Substitutions in an antibody Fv directed at a bacterial glyoxalase family protein

The target was a bacterial protein of the glyoxalase/bleomycin resistance/extradiol dioxygenase family.

Target sequence: MKLRPYLTYQGSCEAAIDLYKKAFNAELLTISRFEDLQNAELPDFMQRQILQATLRIGETVIRMCDCFGELNDPESERLSIAVECSTAEVEHAFAVLAEYGRVGIPLQKTGFSPCHGVVFDQFGVMWNFIASE

Starting heavy and light chains, each numbered sequentially: VH: DVQLQESGPSLVKPSQTLSLTCSVTGDSVSSGAWSWIRKFPGNRLEYMGYVMMGDIVLYNPSLKSRISITRDTSKNQYYLDLNSVTTEDTATYYCANLNYYYWGQGTLVTVSA VL: DIVLTQSPATLSVTPGNSVSLSCRASQSVVDFLHWYQQKSHESPRLLIKYVSESMSGIPSRFSGSGSGTDFTLSINSVETEDFGMYFCQQVSQFPFTFGGGTKLEIK

Modelled complex:
Amino acid sequence: MKLRPYLTYQGSCEAAIDLYKKAFNAELLTISRFEDLQNAELPDFMQRQILQATLRIGETVIRMCDCFGELNDPESERLSIAVECSTAEVEHAFAVLAEYGRVGIPLQKTGFSPCHGVVFDQFGVMWNFIASE
Amino acid sequence: DVQLQESGPSLVKPSQTLSLTCSVTGDSVSSGAWSWIRKFPGNRLEYMGYVMMGDIVLYNPSLKSRISITRDTSKNQYYLDLNSVTTEDTATYYCANLNYYYWGQGTLVTVSA
Amino acid sequence: DIVLTQSPATLSVTPGNSVSLSCRASQSVVDFLHWYQQKSHESPRLLIKYVSESMSGIPSRFSGSGSGTDFTLSINSVETEDFGMYFCQQVSQFPFTFGGGTKLEIK
Repeated sequence: MKLRPYLTYQGSCEAAIDLYKKAFNAELLTISRFEDLQNAELPDFMQRQILQATLRIGETVIRMCDCFGELNDPESERLSIAVECSTAEVEHAFAVLAEYGRVGIPLQKTGFSPCHGVVFDQFGVMWNFIASE
Repeated sequence: DVQLQESGPSLVKPSQTLSLTCSVTGDSVSSGAWSWIRKFPGNRLEYMGYVMMGDIVLYNPSLKSRISITRDTSKNQYYLDLNSVTTEDTATYYCANLNYYYWGQGTLVTVSA
Repeated sequence: DIVLTQSPATLSVTPGNSVSLSCRASQSVVDFLHWYQQKSHESPRLLIKYVSESMSGIPSRFSGSGSGTDFTLSINSVETEDFGMYFCQQVSQFPFTFGGGTKLEIK
């Protein structure tokens, strides 16, 4: 049994993939688009949207997709993705995500980490950075 | 060849509901996505929302509590209802499909006492 | 909402000359960017979808380029029928916002 984060976007999944490549040096493993279903009843703008993608970030794989309808909770604090990496990696990724995002907790030294902070990226995903070194 | 045509009142009083109909020929509203877009005085366009297959809707958050977009596949029509209008809702209203990007001719709706 | 900023607001040109219209997005829309033309008293017409895909029946003098946040509509050898308003639209993130438009007028 494995658990994987599965992130849902409202048409912006491909832009999120690009952002995470810049923030985390992520690797796109698989990608499929709604046009792969060969369903002519789907509107043209959806044909290029992401049906399913997998992205490697360090030792973790995440799944990502676009949805058709409204997201009921576009920005939620109930779940976040914890990122455990070096201080240099935290500083870089935090800065990239914060550019068009919203800082929740500014990067700071704590009793449990030399560099800790929280940012919501431009798509509403909550990232909790915890430097290990 | 797909054609869309808006119909409805050209004058609506403040606080009333603005109701428009888009009649579609050359394609079926049962598939694809069918939208409403308005153009304010001064050439500002606003995407209002769409209805698509399965009656899935998506509305501009700025209109969320006031807007309803529905369809009637038996008449091959879809509809806009905008509640509680003010003079700020004066605009040319277009129906448009997101399948082949056809627009109706537009209908000017004035909200005035 | 993604803001699209079009520049210039007005572009005066002598027919036969070439022009470029700019559209800048407040955040990346990848290649989910469309260009429309609207002439006086007409409905908008889609010229180019997804940055560079010309619609059927659109003259070859229209072309699009760009990616991410910076996009350009080019019109080579402007003709008198080309005067009017030009709008960009992003379809990356709902609501599918439009730019403020560029008016192309005779010089």

All structures and outcomes were predicted by computation, and none was tested experimentally.

Step 1. Heavy methionine 53, which lay against target Glu41 and Leu42 from CDR-H2, was changed to phenylalanine. The variant was predicted to bind about as strongly as the starting design, which remained the working design. The ring met the same residues, suggesting that either hydrophobic side chain could cover this patch.

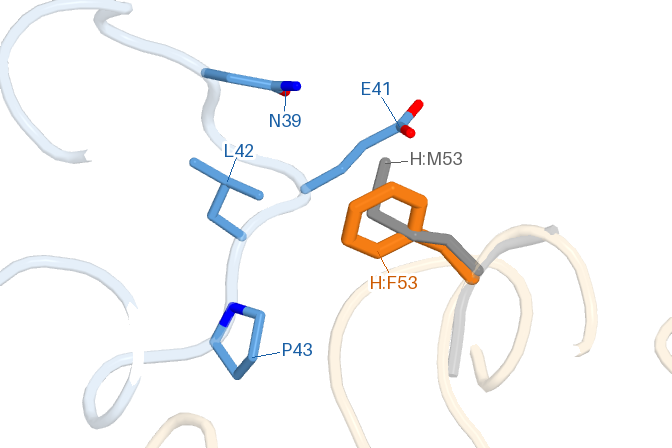
Heavy methionine 53 to phenylalanine near target Glu41 and Leu42, with the old side chain gray, the new one orange and target residues blue. These views use one predicted model apiece and draw its polar contacts as dashes; the discussion ignores those that don't recur across predictions.

Step 2. Light valine 30, touching target Glu14 and Ala15, became threonine, and light phenylalanine 96, touching target Phe45, became valine. This mutant was expected to bind far less avidly than the working design and was discarded. It could not be placed reliably on the target. Both substitutions reduced hydrophobic surface, but their effects could not be separated.

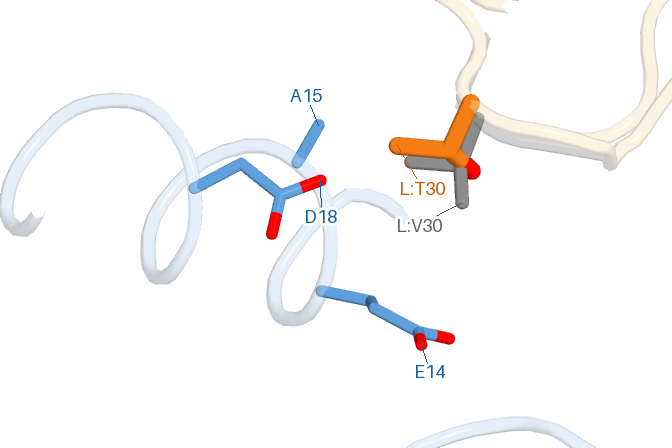
Light valine 30 to threonine, overlaid on the working design's pose, near target Glu14, Ala15 and Asp18.

Step 3. Light serine 92 in CDR-L3, whose backbone hydrogen-bonded to that of target Ser12, became threonine. Carrying this substitution, the binder was essentially unchanged in predicted binding, and the working design stood. The bond persisted, as one made by main-chain atoms often does when the side chain changes.

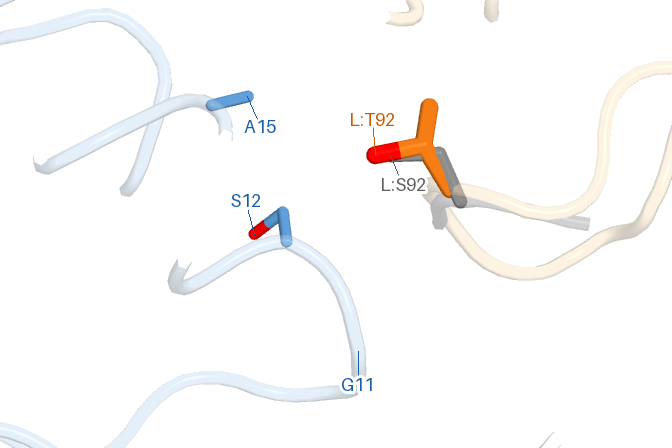
Light serine 92 to threonine beside target Gly11, Ser12 and Ala15.

Step 4. Heavy serine 31, against target Glu41, became tryptophan, and heavy leucine 58, against target Gln10 and Glu70, became tyrosine. By the model's reckoning, the variant was about as good a binder as the working design, which was retained. Trp31 still met Glu41, while Tyr58 kept only Glu70, so the larger rings found no new partners.

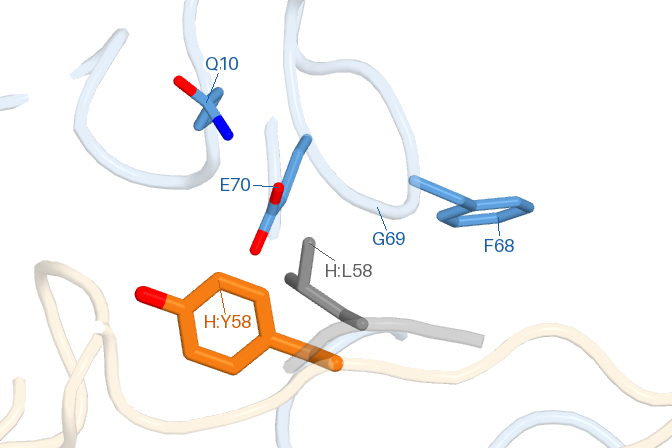
Heavy leucine 58 to tyrosine near target Gln10, Phe68, Gly69 and Glu70.

Step 5. Heavy tyrosine 50 became phenylalanine, and light serine 92 became alanine. The tyrosine had contacted target Phe45 and Met46 and hydrogen-bonded to the Phe68 backbone; the serine had made its backbone bond to target Ser12. The pair pushed predicted binding downward and was dropped. Ala92 kept its bond, but Phe50 touched only Phe45, and heavy Ile56 left target Phe68. Poorer packing was a plausible cause, since step 4 had lost the tyrosine's hydrogen bond without evident cost.

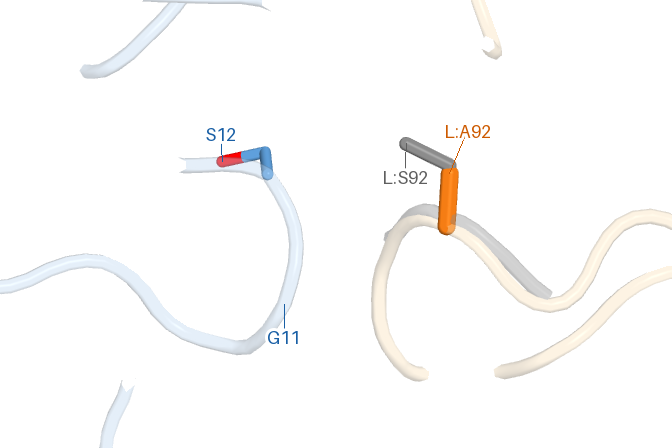
Light serine 92 to alanine beside target Gly11 and Ser12.

Step 6. Light phenylalanine 32 in CDR-L1, which rested on target Arg48, became tyrosine. The variant was predicted to bind more strongly, and it became the working design. Tyr32 kept the Arg48 contact, reached target Glu14, and hydrogen-bonded to both Glu14 and the Arg48 backbone. A ring bearing a hydrogen-bond donor apparently suited this polar site.

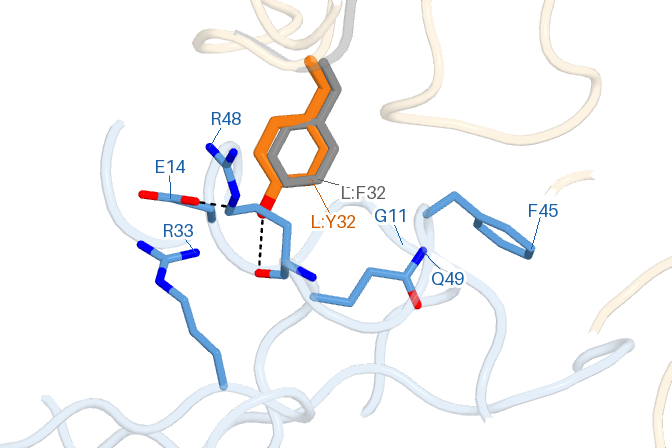
Light phenylalanine 32 to tyrosine near target Glu14 and Arg48.

Step 7. In the heavy chain, leucine 58 became phenylalanine, leucine 98 became valine and asparagine 99 became leucine. Leu58 had touched target Gln10, Gly69 and Glu70; in CDR-H3, Leu98 had contacted Phe45 and formed a backbone bond with Asp44, while Asn99 grazed Pro43 and Asp44. The mutant was expected to bind far less avidly and was rejected. Phe58 now lay against Phe68 and Gly69, away from Glu70. Val98 and Leu99 both met Pro43, but the backbone bond to Asp44 disappeared. Either region might have been responsible.

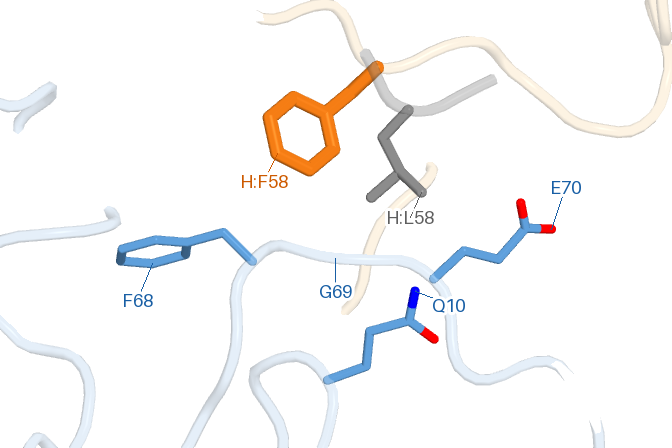
Heavy leucine 58 to phenylalanine near target Gln10, Phe68, Gly69 and Glu70.

Step 8. Heavy methionine 53, still against target Glu41 and Leu42, was changed to phenylalanine in the design containing light Tyr32. With this substitution, the binder was about level with the working design in predicted binding, and methionine was retained. The contacts again stayed the same, so the ring seemed to add little.

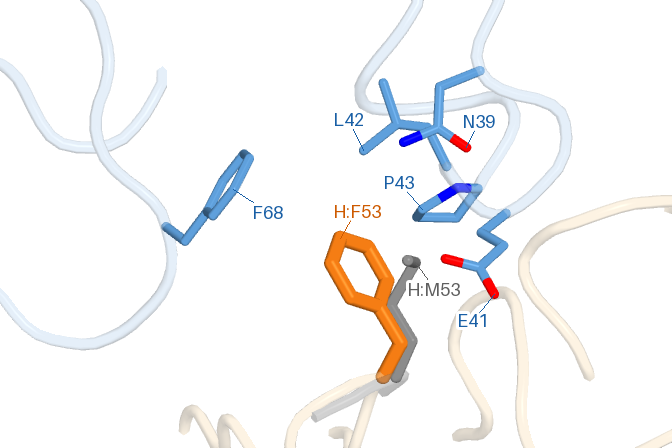
Heavy methionine 53 to phenylalanine near target Glu41, Leu42 and Pro43.

Step 9. Heavy tyrosine 50 became glycine, heavy tyrosine 101 became tryptophan and light serine 28 became glutamine. Tyr50 had contacted target Phe45, Tyr101 had packed against and hydrogen-bonded to Asp44, and Ser28 had brushed Ala15. The model rated the variant a much weaker binder, and it was set aside. Trp101 preserved the Asp44 contacts, and Gln28 met Ala15 and hydrogen-bonded to target Asp18. Gly50, however, made no lasting contact, and heavy Leu58 lost target Gly69 and Glu70. Removing the ring beside Phe45 was the likeliest cause, although it was not tested alone.

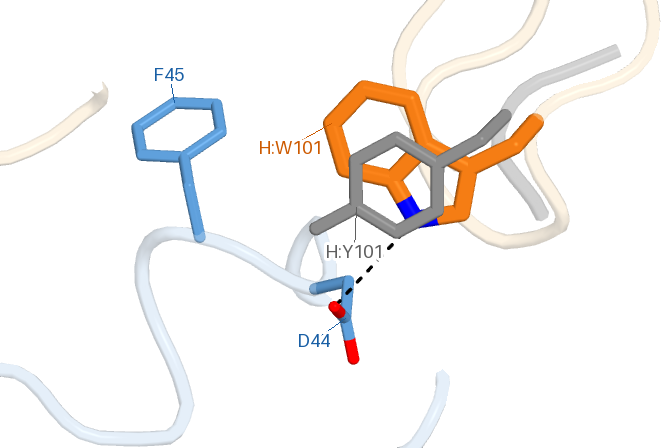
Heavy tyrosine 101 to tryptophan near target Asp44 and Phe45.

Step 10. Heavy methionine 52, touching target Met46, became valine, and light tyrosine 32, engaging target Glu14 and Arg48, became tryptophan. Together they moved predicted binding upward, and both entered the working design. Val52 contacted Pro43 as well as Met46. Trp32 kept a hydrogen bond to Glu14 and lay against Arg48 and Gln49, while light Tyr50 gained side-chain contacts with target Asp44. The indole plausibly combined a donor with broader packing, but this step could not apportion the gain.

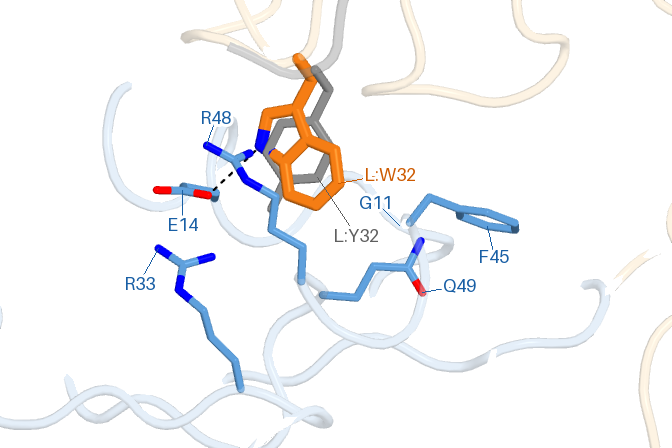
Light tyrosine 32 to tryptophan near target Glu14, Arg48 and Gln49.

Step 11. Heavy leucine 98, contacting target Phe45 and the Asp44 backbone, became phenylalanine, and light tryptophan 32, contacting target Glu14, Arg48 and Gln49, became glutamate. The variant was predicted to bind far less strongly and was not kept. Phe98 reproduced the leucine's contacts, whereas Glu32 lost the tryptophan's and placed a negative charge near Glu14. Repulsion and the missing ring likely contributed.

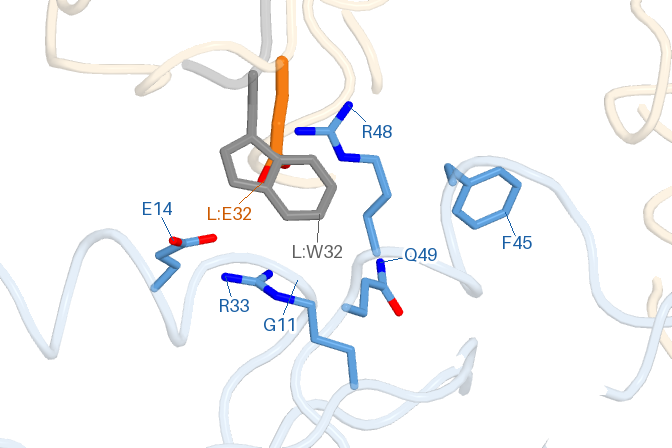
Light tryptophan 32 to glutamate near target Glu14, Arg48 and Gln49.

Step 12. Heavy leucine 98 again became phenylalanine, this time with light phenylalanine 96 to serine; both original residues touched target Phe45. The mutant was expected to bind less avidly, leaving the working design in place. Phe98 held its contacts, but Ser96 no longer reached the target. Lost cover over Phe45 would also fit step 2. Phe98 might have contributed too, since heavy Val52 left target Pro43 in both variants that carried it.

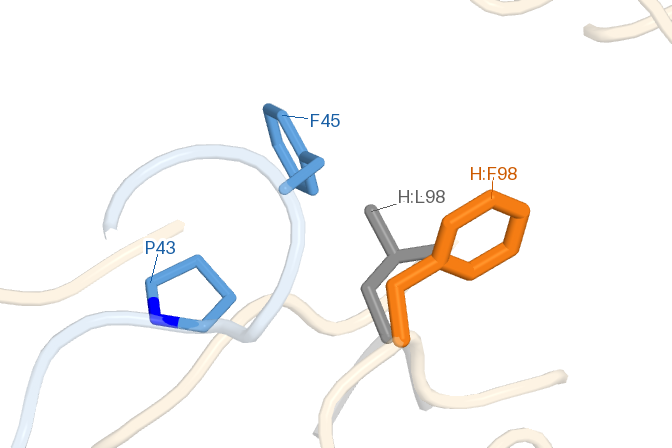
Heavy leucine 98 to phenylalanine near target Pro43 and Phe45.

Step 13. Heavy tyrosine 50, against target Phe45 and Met46, became aspartate, and heavy leucine 58, against target Gln10 and Glu70, became glutamate. Carrying both, the binder was severely impaired in predicted binding, and neither was adopted. The new residues only skimmed the target. Carboxylates were presumably ill suited to a hydrophobic patch bordered by the acidic Glu70.

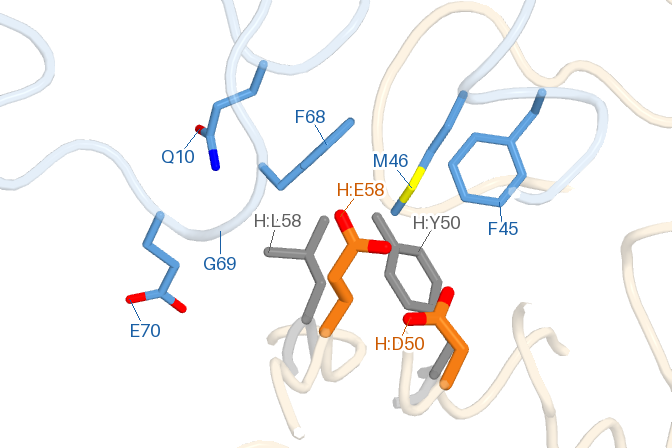
Heavy tyrosine 50 to aspartate and leucine 58 to glutamate near target Phe45, Met46, Phe68 and Glu70.

Step 14. Heavy serine 30 became alanine, heavy leucine 58 became arginine and light serine 92 became asparagine. Ser30 had no stable target contact, Leu58 touched Gln10 and Glu70, and Ser92 by now only grazed Gly11, Ser12 and Ala15. By the model's reckoning, the variant was a stronger binder, and it became the working design. Arg58 lay along Gly69 and Glu70 and formed a salt bridge with Glu70, while Ala30 and Asn92 remained peripheral. Charge pairing was the most plausible explanation, though no variant isolated it.

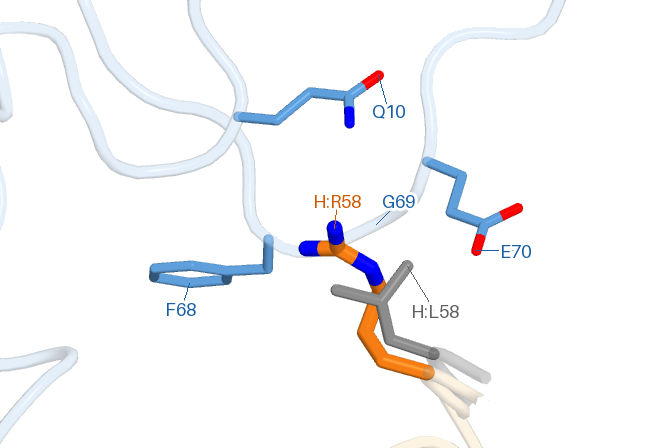
Heavy leucine 58 to arginine near target Gly69 and Glu70.

Step 15. Light tryptophan 32, which hydrogen-bonded to target Glu14 and now contacted Phe45, Arg48 and Gln49, was returned to tyrosine. This substitution lowered predicted binding, so tryptophan stayed. Tyr32 hydrogen-bonded to Glu14, Arg33 and the Arg48 backbone but lost Phe45 and Gln49, and light Tyr50 lost its contacts with target Asp44. The broader ring apparently mattered more than the extra hydrogen bonds, supporting a role for tryptophan in step 10.

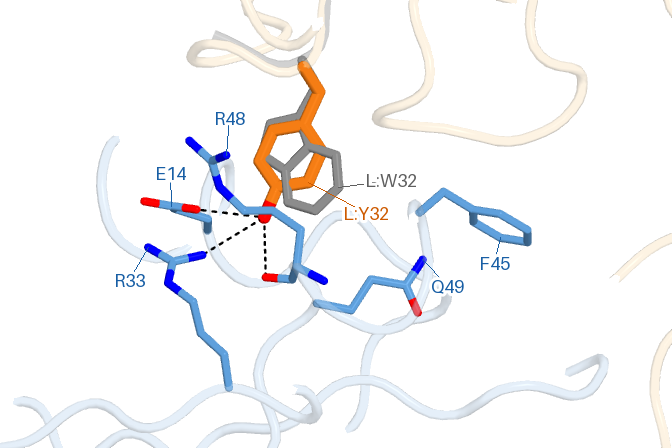
Light tryptophan 32 to tyrosine near target Glu14, Arg33, Phe45, Arg48 and Gln49.

The best design was that of step 14, with a confidently modelled interface and predicted binding far above that of the start. It carried heavy Ala30, Val52 and Arg58, and light Trp32 and Asn92.

Final sequences: VH: DVQLQESGPSLVKPSQTLSLTCSVTGDSVASGAWSWIRKFPGNRLEYMGYVVMGDIVRYNPSLKSRISITRDTSKNQYYLDLNSVTTEDTATYYCANLNYYYWGQGTLVTVSA VL: DIVLTQSPATLSVTPGNSVSLSCRASQSVVDWLHWYQQKSHESPRLLIKYVSESMSGIPSRFSGSGSGTDFTLSINSVETEDFGMYFCQQVNQFPFTFGGGTKLEIK

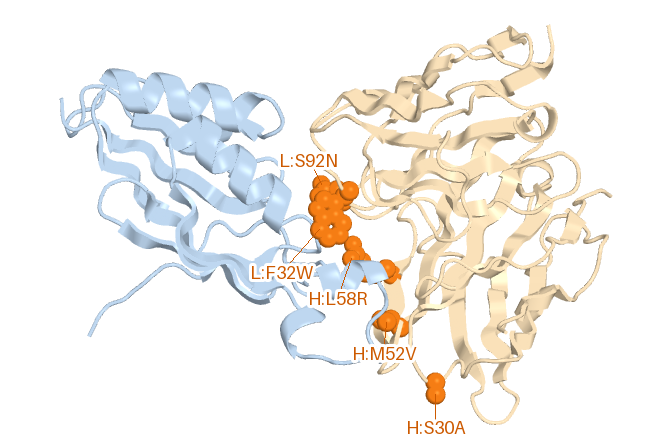
The final complex, with the target pale blue, the binder pale orange and side chains differing from the start shown as orange spheres.

Overall, the predictions favored hydrophobic cover over target Pro43, Phe45 and Met46, supplied by heavy Tyr50, Val52 and Leu98 and light Phe96. Around this core they favored polar partners: heavy Tyr101 and light Lys49 and Tyr50 at target Asp44, and a positive side chain at heavy 58, which joined heavy Lys64 in pairing with target Glu70. The best-isolated preference was at light 32, for a large aromatic residue able to donate a hydrogen bond to target Glu14 while packing against Arg48. Heavy 53 accepted methionine or phenylalanine, and light 92 tolerated several small side chains.

The predictions disfavored smaller residues at heavy 50 or light 96 and acidic residues at light 32, heavy 50 or heavy 58, although each was tested only alongside other substitutions. They favored preserving the packing around target Phe45 and keeping added negative charge away from target Glu14 and Glu70.